Substitutions in a nanobody designed against a MarR family transcriptional regulator

Target sequence (MarR family regulator, possibly a single domain): MAMREGEFGRILTVLEEADVNGTLTAREICDLLEEHDEAFGSAHRVATVLGRRAQSGEVEVIQGQPYRYRVPDRDN

Starting nanobody (VHH) sequence: QVQLQESGGGLVQPGGSLRLSCAASGTVNLAGNAGWYRQAPGKERELVASILLFGEKFYAESVEGRFTISRDNVKNTLYLQMNSLKPEDTAMYYCRDLDTGSWGQGTQVTVSS

The site comprised the target's helical residues A26, A43, H44, A47, T48, G51, R52, A54 and Q55, strand residues V61 and Y69, and loop residues Q63 and Y67. The starting binder met it mainly through CDR2, with further contacts from framework L47 and CDR3 D99. Numbering is sequential along each chain and follows no antibody scheme. All structures were modeled, so every effect on binding is a prediction, not a measurement. Each mutant was made from, and compared with, the best design so far.

(1) The binder was altered by D99->N in CDR3, and its predicted grip on the target was greatly loosened. D99 had formed a salt bridge with target R52, whereas the mutant could not be placed reliably on the target. Asparagine has nearly the shape of aspartate but no charge, which suggests that the negative charge mattered to the starting design.

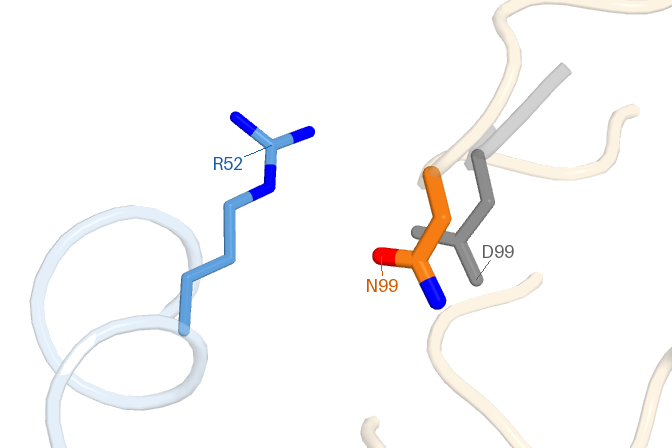
Binder D99->N beside target R52, with the old side chain in gray, the new one in orange and the target residue in blue. In every panel, a dashed line is a polar contact in that particular model; the text counts only contacts that most of the models share.

(2) Set against the best design so far, the CDR2 mutant F58->L was predicted to bind far more weakly. The F58 ring had rested on target A26, A43, H44 and A47, and with leucine no dependable binding mode emerged. Alanines offer a shallow nonpolar surface, which a broad, flat ring probably covered better than a smaller, branched side chain.

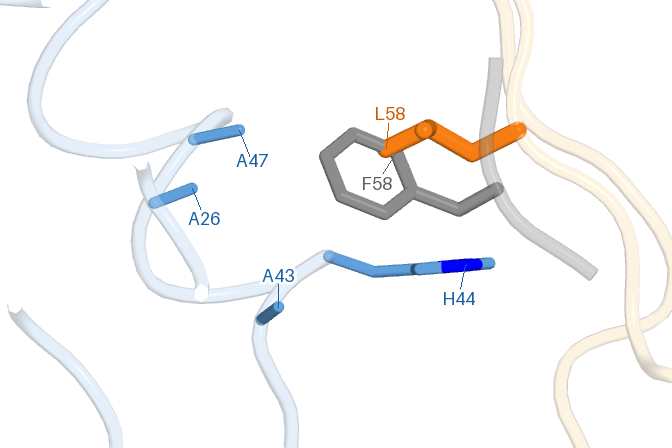
Binder F58->L with target A26, A43, H44 and A47.

(3) F54->M + F58->V, both in CDR2, sharply weakened computed affinity. Binder F54 had lain against target G51, A54 and V61 and made a backbone hydrogen bond to Y67, while F58 covered the alanine-rich patch. The mutant's position on the target was uncertain. Removing both rings plausibly cost much of the packing, but the two effects could not be separated.

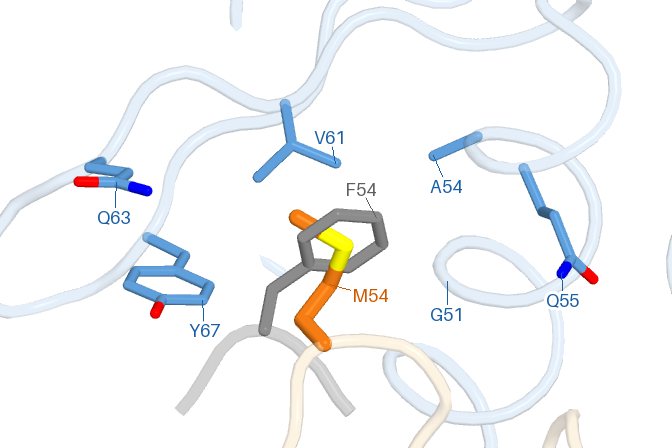
Binder F54->M with target G51, A54, Q55, V61, Q63 and Y67.

(4) For F54->Y, the result in modeled binding was approximate parity with the best design so far. Tyrosine kept the contacts with target A54, V61 and Y67, gave up G51 and added a backbone hydrogen bond to Q63. The site appeared to accept either ring, with no net benefit from the hydroxyl, and F54 was retained.

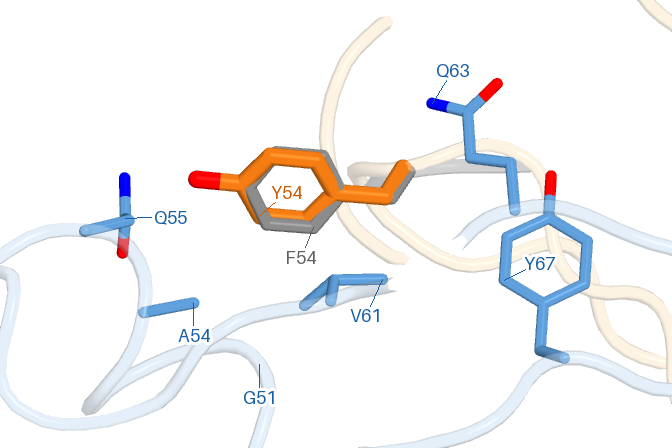
Binder F54->Y with target G51, A54, Q55, V61, Q63 and Y67.

(5) With L52->E in CDR2, predicted affinity decreased steeply. L52 had sat against target A47, and the glutamate mutant yielded no trustworthy complex. An alanine methyl group cannot compensate a carboxylate for the water it sheds on burial, so the position probably called for a nonpolar side chain.

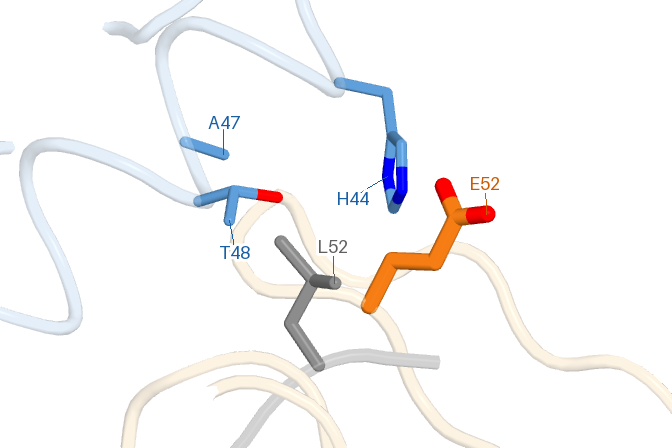
Binder L52->E with target H44, A47 and T48.

(6) The neighboring CDR2 position was altered by L53->E, and the modeled grip was loosened. Leucine had leaned on target Q55, and the mutant's contacts could not be assigned with confidence. The loss was plain but smaller than at binder position 52, perhaps because a charge was less costly beside polar glutamine than beside alanine.

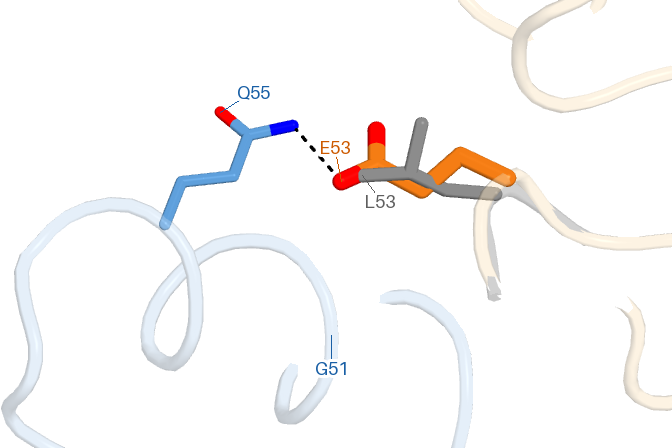
Binder L53->E with target G51 and Q55.

(7) Compared with the best design so far, the CDR2 mutant L53->N + E56->L was expected to bind far more weakly. Binder E56 had packed against target Y67, made a backbone hydrogen bond to it and hydrogen-bonded to Y69. Leucine cannot form side-chain hydrogen bonds, and N53 offered target Q55 less nonpolar surface than L53 had. No reliable complex was obtained, and this mutant alone could not apportion the loss.

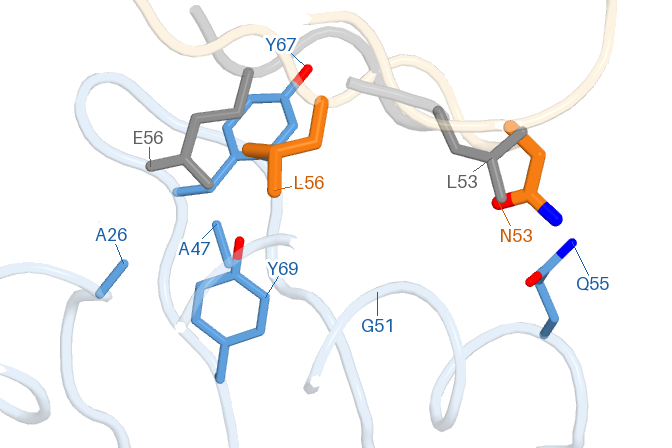
Binder L53->N + E56->L with target A26, A47, G51, Q55, Y67 and Y69.

(8) A31->G in CDR1 left predicted affinity essentially as it was. Neither residue made lasting contact with the target, so the deleted methyl group apparently contributed little to the interface. The substitution was not kept.

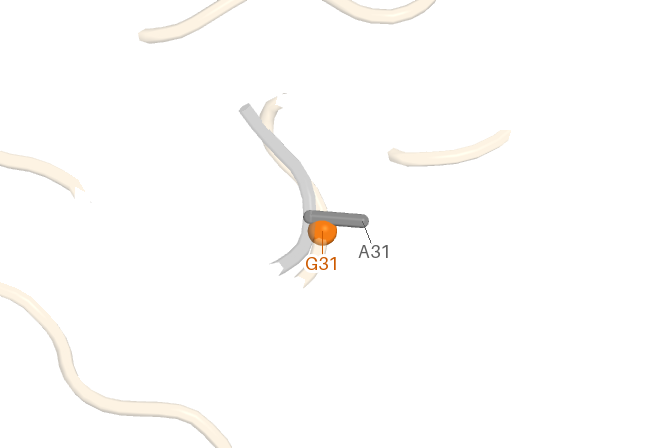
Binder A31->G, with no target residue near enough to be drawn.

(9) For G55->V in CDR2, the result was a large loss in computed binding. G55 had only grazed target Y67, yet the valine mutant found no well-defined placement. Glycine permits backbone angles that β-branched valine disfavors, so the substitution may have distorted the turn between binder F54 and E56. The starting sequence remained the best design so far.

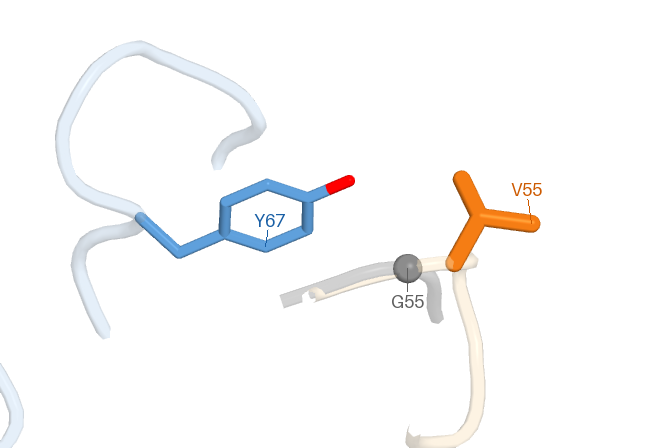
Binder G55->V with target Y67.

(10) With N33->D in CDR1, predicted affinity increased. N33 had made marginal contact with target T48 and R52, and D33 brushed T48 alone. Elsewhere, binder L52 gained packing against target H44. A negative charge in the vicinity of target R52 may have been favorable, but no salt bridge from D33 was seen, and its contacts did not explain the gain. N33->D was carried forward.

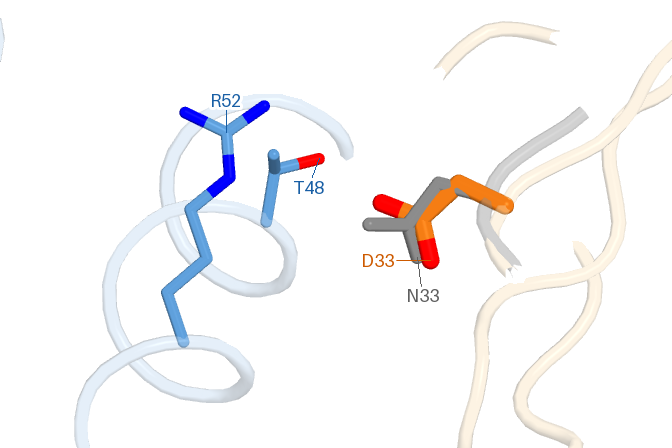
Binder N33->D with target T48 and R52.

(11) The binder was altered by S50->N in CDR2, and its modeled grip was greatly loosened. Serine had hydrogen-bonded to target H44, whereas the mutant could not be positioned with any certainty. Asparagine can also form hydrogen bonds, so its greater size or different geometry beside the histidine was the likelier difficulty.

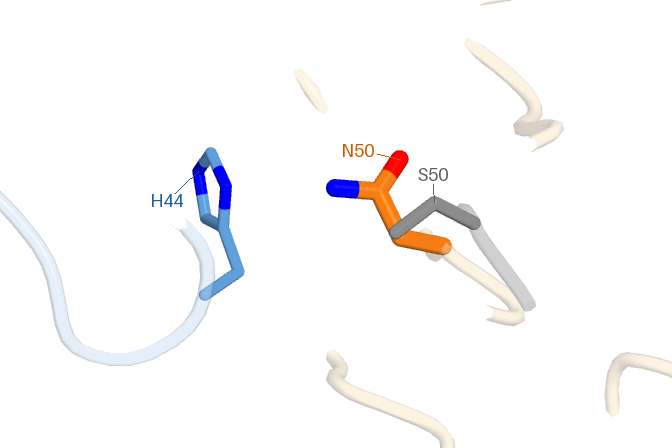
Binder S50->N with target H44.

(12) Against the best design so far, E56->W was predicted to bind far more weakly. Glutamate had engaged target Y67 and hydrogen-bonded to Y69, and tryptophan gave no credible bound arrangement. The indole is much bulkier and cannot accept a hydrogen bond as a carboxylate does, so crowding, loss of the polar contact or both may have been responsible.

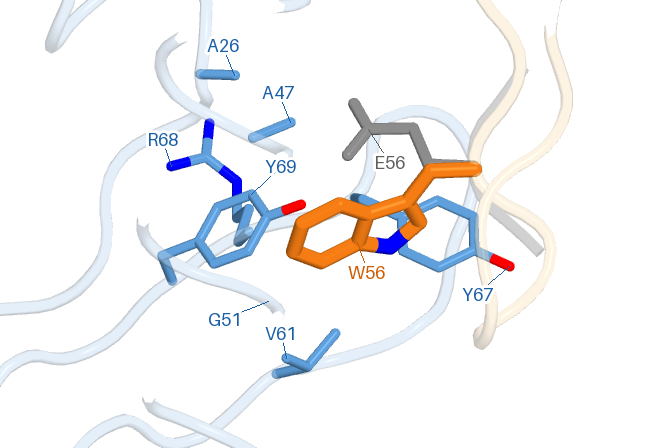
Binder E56->W, superimposed on the earlier design's pose, with target residues including V61, Y67, R68 and Y69.

(13) E56->L on its own severely weakened computed affinity. The contacts with target Y67 and Y69 again gave way to an uncertain placement. Because leucine is close to glutamate in size, the missing carboxylate was a more plausible common cause than bulk. This substitution could have sufficed for the loss in mutant 7, although the effect of L53->N remained unknown.

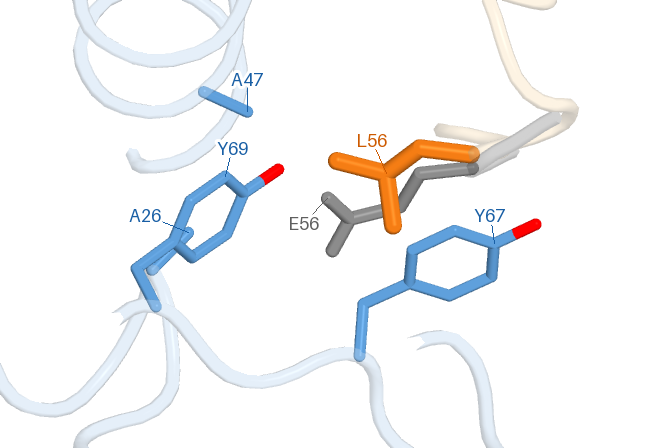
Binder E56->L, superimposed on the earlier design's pose, with target A26, A47, Y67 and Y69.

(14) For G55->W, the result was a loss in modeled binding. In the best design so far, G55 made a backbone hydrogen bond to target Y67, which W55 merely skimmed. Binder L52 also lost its packing against target H44, and binder F54 a backbone hydrogen bond to target Q63. These wider changes, together with the valine result, suggested that glycine helped the whole loop to seat.

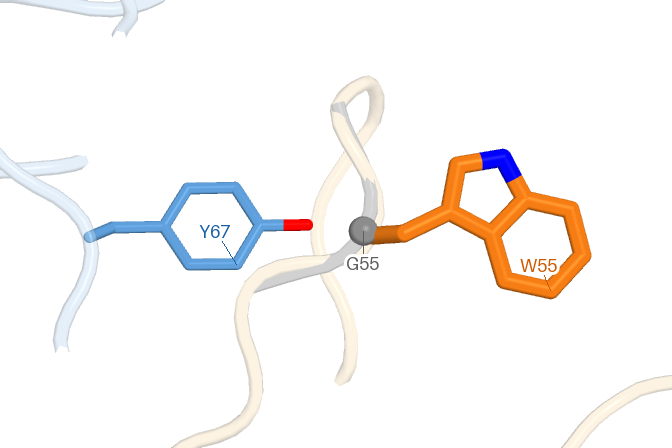
Binder G55->W with target Y67.

(15) With N29->S + L98->E, in CDR1 and CDR3 respectively, predicted affinity increased. Neither position touched the target consistently before or after, and binder L52 lost its contact with target H44, so the contacts did not account for the gain. Altered loop preferences or longer-range electrostatics were possible causes, but neither substitution could be credited individually. Both were carried forward with N33->D.

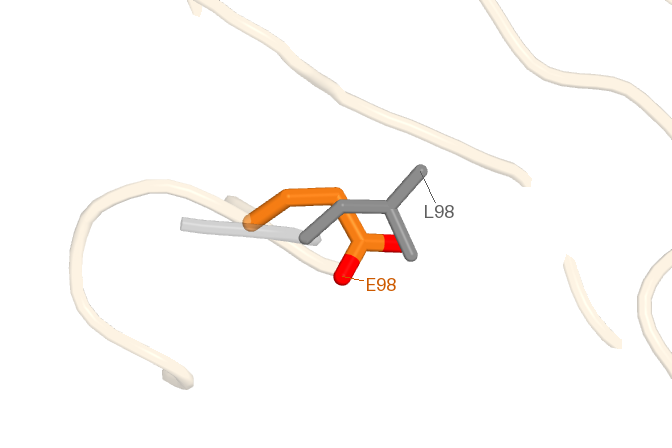
Binder L98->E, with no target residue near enough to be drawn.

(16) The binder was altered by L53->W, and its predicted grip was tightened. Where leucine had reached target Q55, tryptophan lay across G51, A54 and Q55 and hydrogen-bonded to the G51 backbone. Binder F54 meanwhile exchanged packing against target A54 for Y67 and Y69. Glycine leaves a helix backbone exposed, which probably suited a flat indole bearing an NH donor, a feature that both leucine and glutamate side chains lack. L53->W was carried forward.

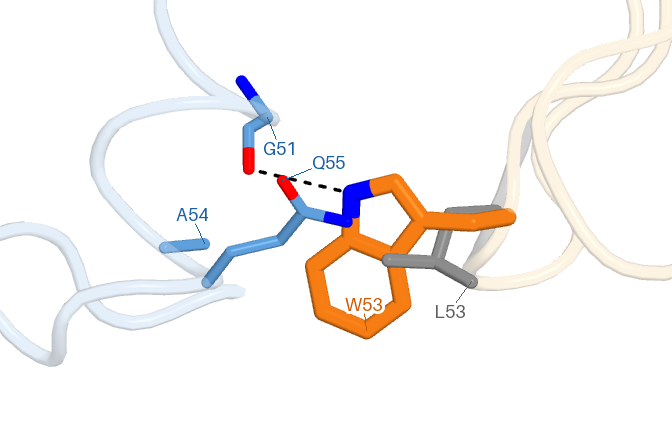
Binder L53->W with target G51, A54 and Q55.

(17) Relative to the best design so far, F58->R was expected to bind far more weakly. F58 had been covering target A43, H44 and A47, and the arginine mutant had no convincing bound orientation. A flexible, charged side chain was presumably a poor match for this largely nonpolar patch. Together with the leucine result, this pointed to a preference for an aromatic ring.

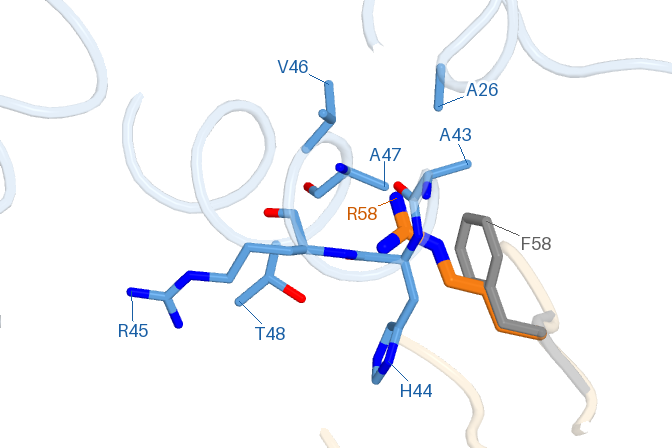
Binder F58->R, superimposed on the earlier design's pose, with target residues including A26, A43, H44, R45 and A47.

(18) S50->I weakened computed affinity. Serine had both packed against target H44 and hydrogen-bonded to it, and isoleucine preserved only the packing. Binder F58 regained contact with target A26, evidently without offsetting the cost. From this mutant alone, either the lost bond or the added bulk could have been responsible.

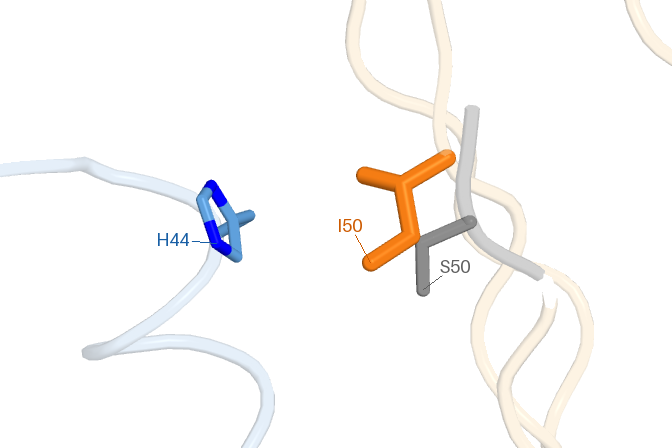
Binder S50->I with target H44.

(19) For S50->P, the result was a gain in predicted binding over the best design so far. Like isoleucine, proline rested against target H44 without a hydrogen bond, so that bond appeared dispensable. Size fitted the series better, since compact serine and proline were favored over the larger asparagine and isoleucine. Proline may also have stiffened the start of CDR2, although the contacts did not establish why it surpassed serine. S50->P was kept.

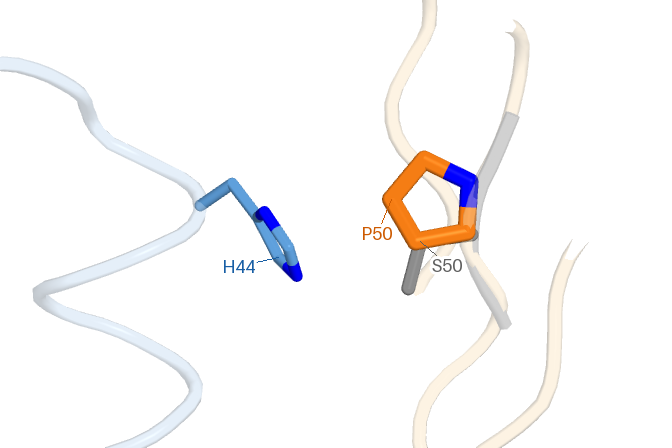
Binder S50->P with target H44.

The best design overall was mutant 19, which carried N29->S + N33->D + S50->P + L53->W + L98->E. It was predicted to bind far better than the starting design, and its interface was modeled with confidence.

Final sequence: QVQLQESGGGLVQPGGSLRLSCAASGTVSLAGDAGWYRQAPGKERELVAPILWFGEKFYAESVEGRFTISRDNVKNTLYLQMNSLKPEDTAMYYCRDEDTGSWGQGTQVTVSS

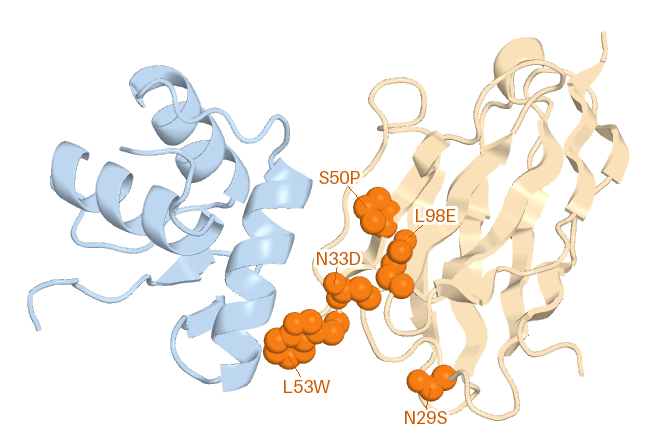
The whole final complex, with the target in pale blue, the binder in pale orange and the side chains that differ from the start as orange spheres.

For this target, the predictions favored an interface carried by CDR2, with aromatic rings laid over a helical surface rich in alanine and glycine. Binder F58 covered target A43, H44 and A47, with nonpolar L52 also against A47. Binder W53 spanned target G51, A54 and Q55 and bonded to the exposed backbone. Binder F54 reached target G51, V61, Y67 and Y69, and tyrosine had served about equally at that position in the starting design. Around these rings, the preferred binder residues were a compact one at 50, ideally proline, facing target H44; glycine at 55, bonding through the backbone to target Y67; and glutamate at 56, bonding to target Y69.

Outside CDR2, the predictions favored aspartate at binder positions 33 and 99, although the D99 salt bridge to target R52 was not among the final contacts, and they supported S29 and E98 only as a pair. They argued against glutamate at binder position 52 or 53, larger side chains at 50 or 55, nonpolar replacements for E56, neutralizing D99 and removing the ring at 58.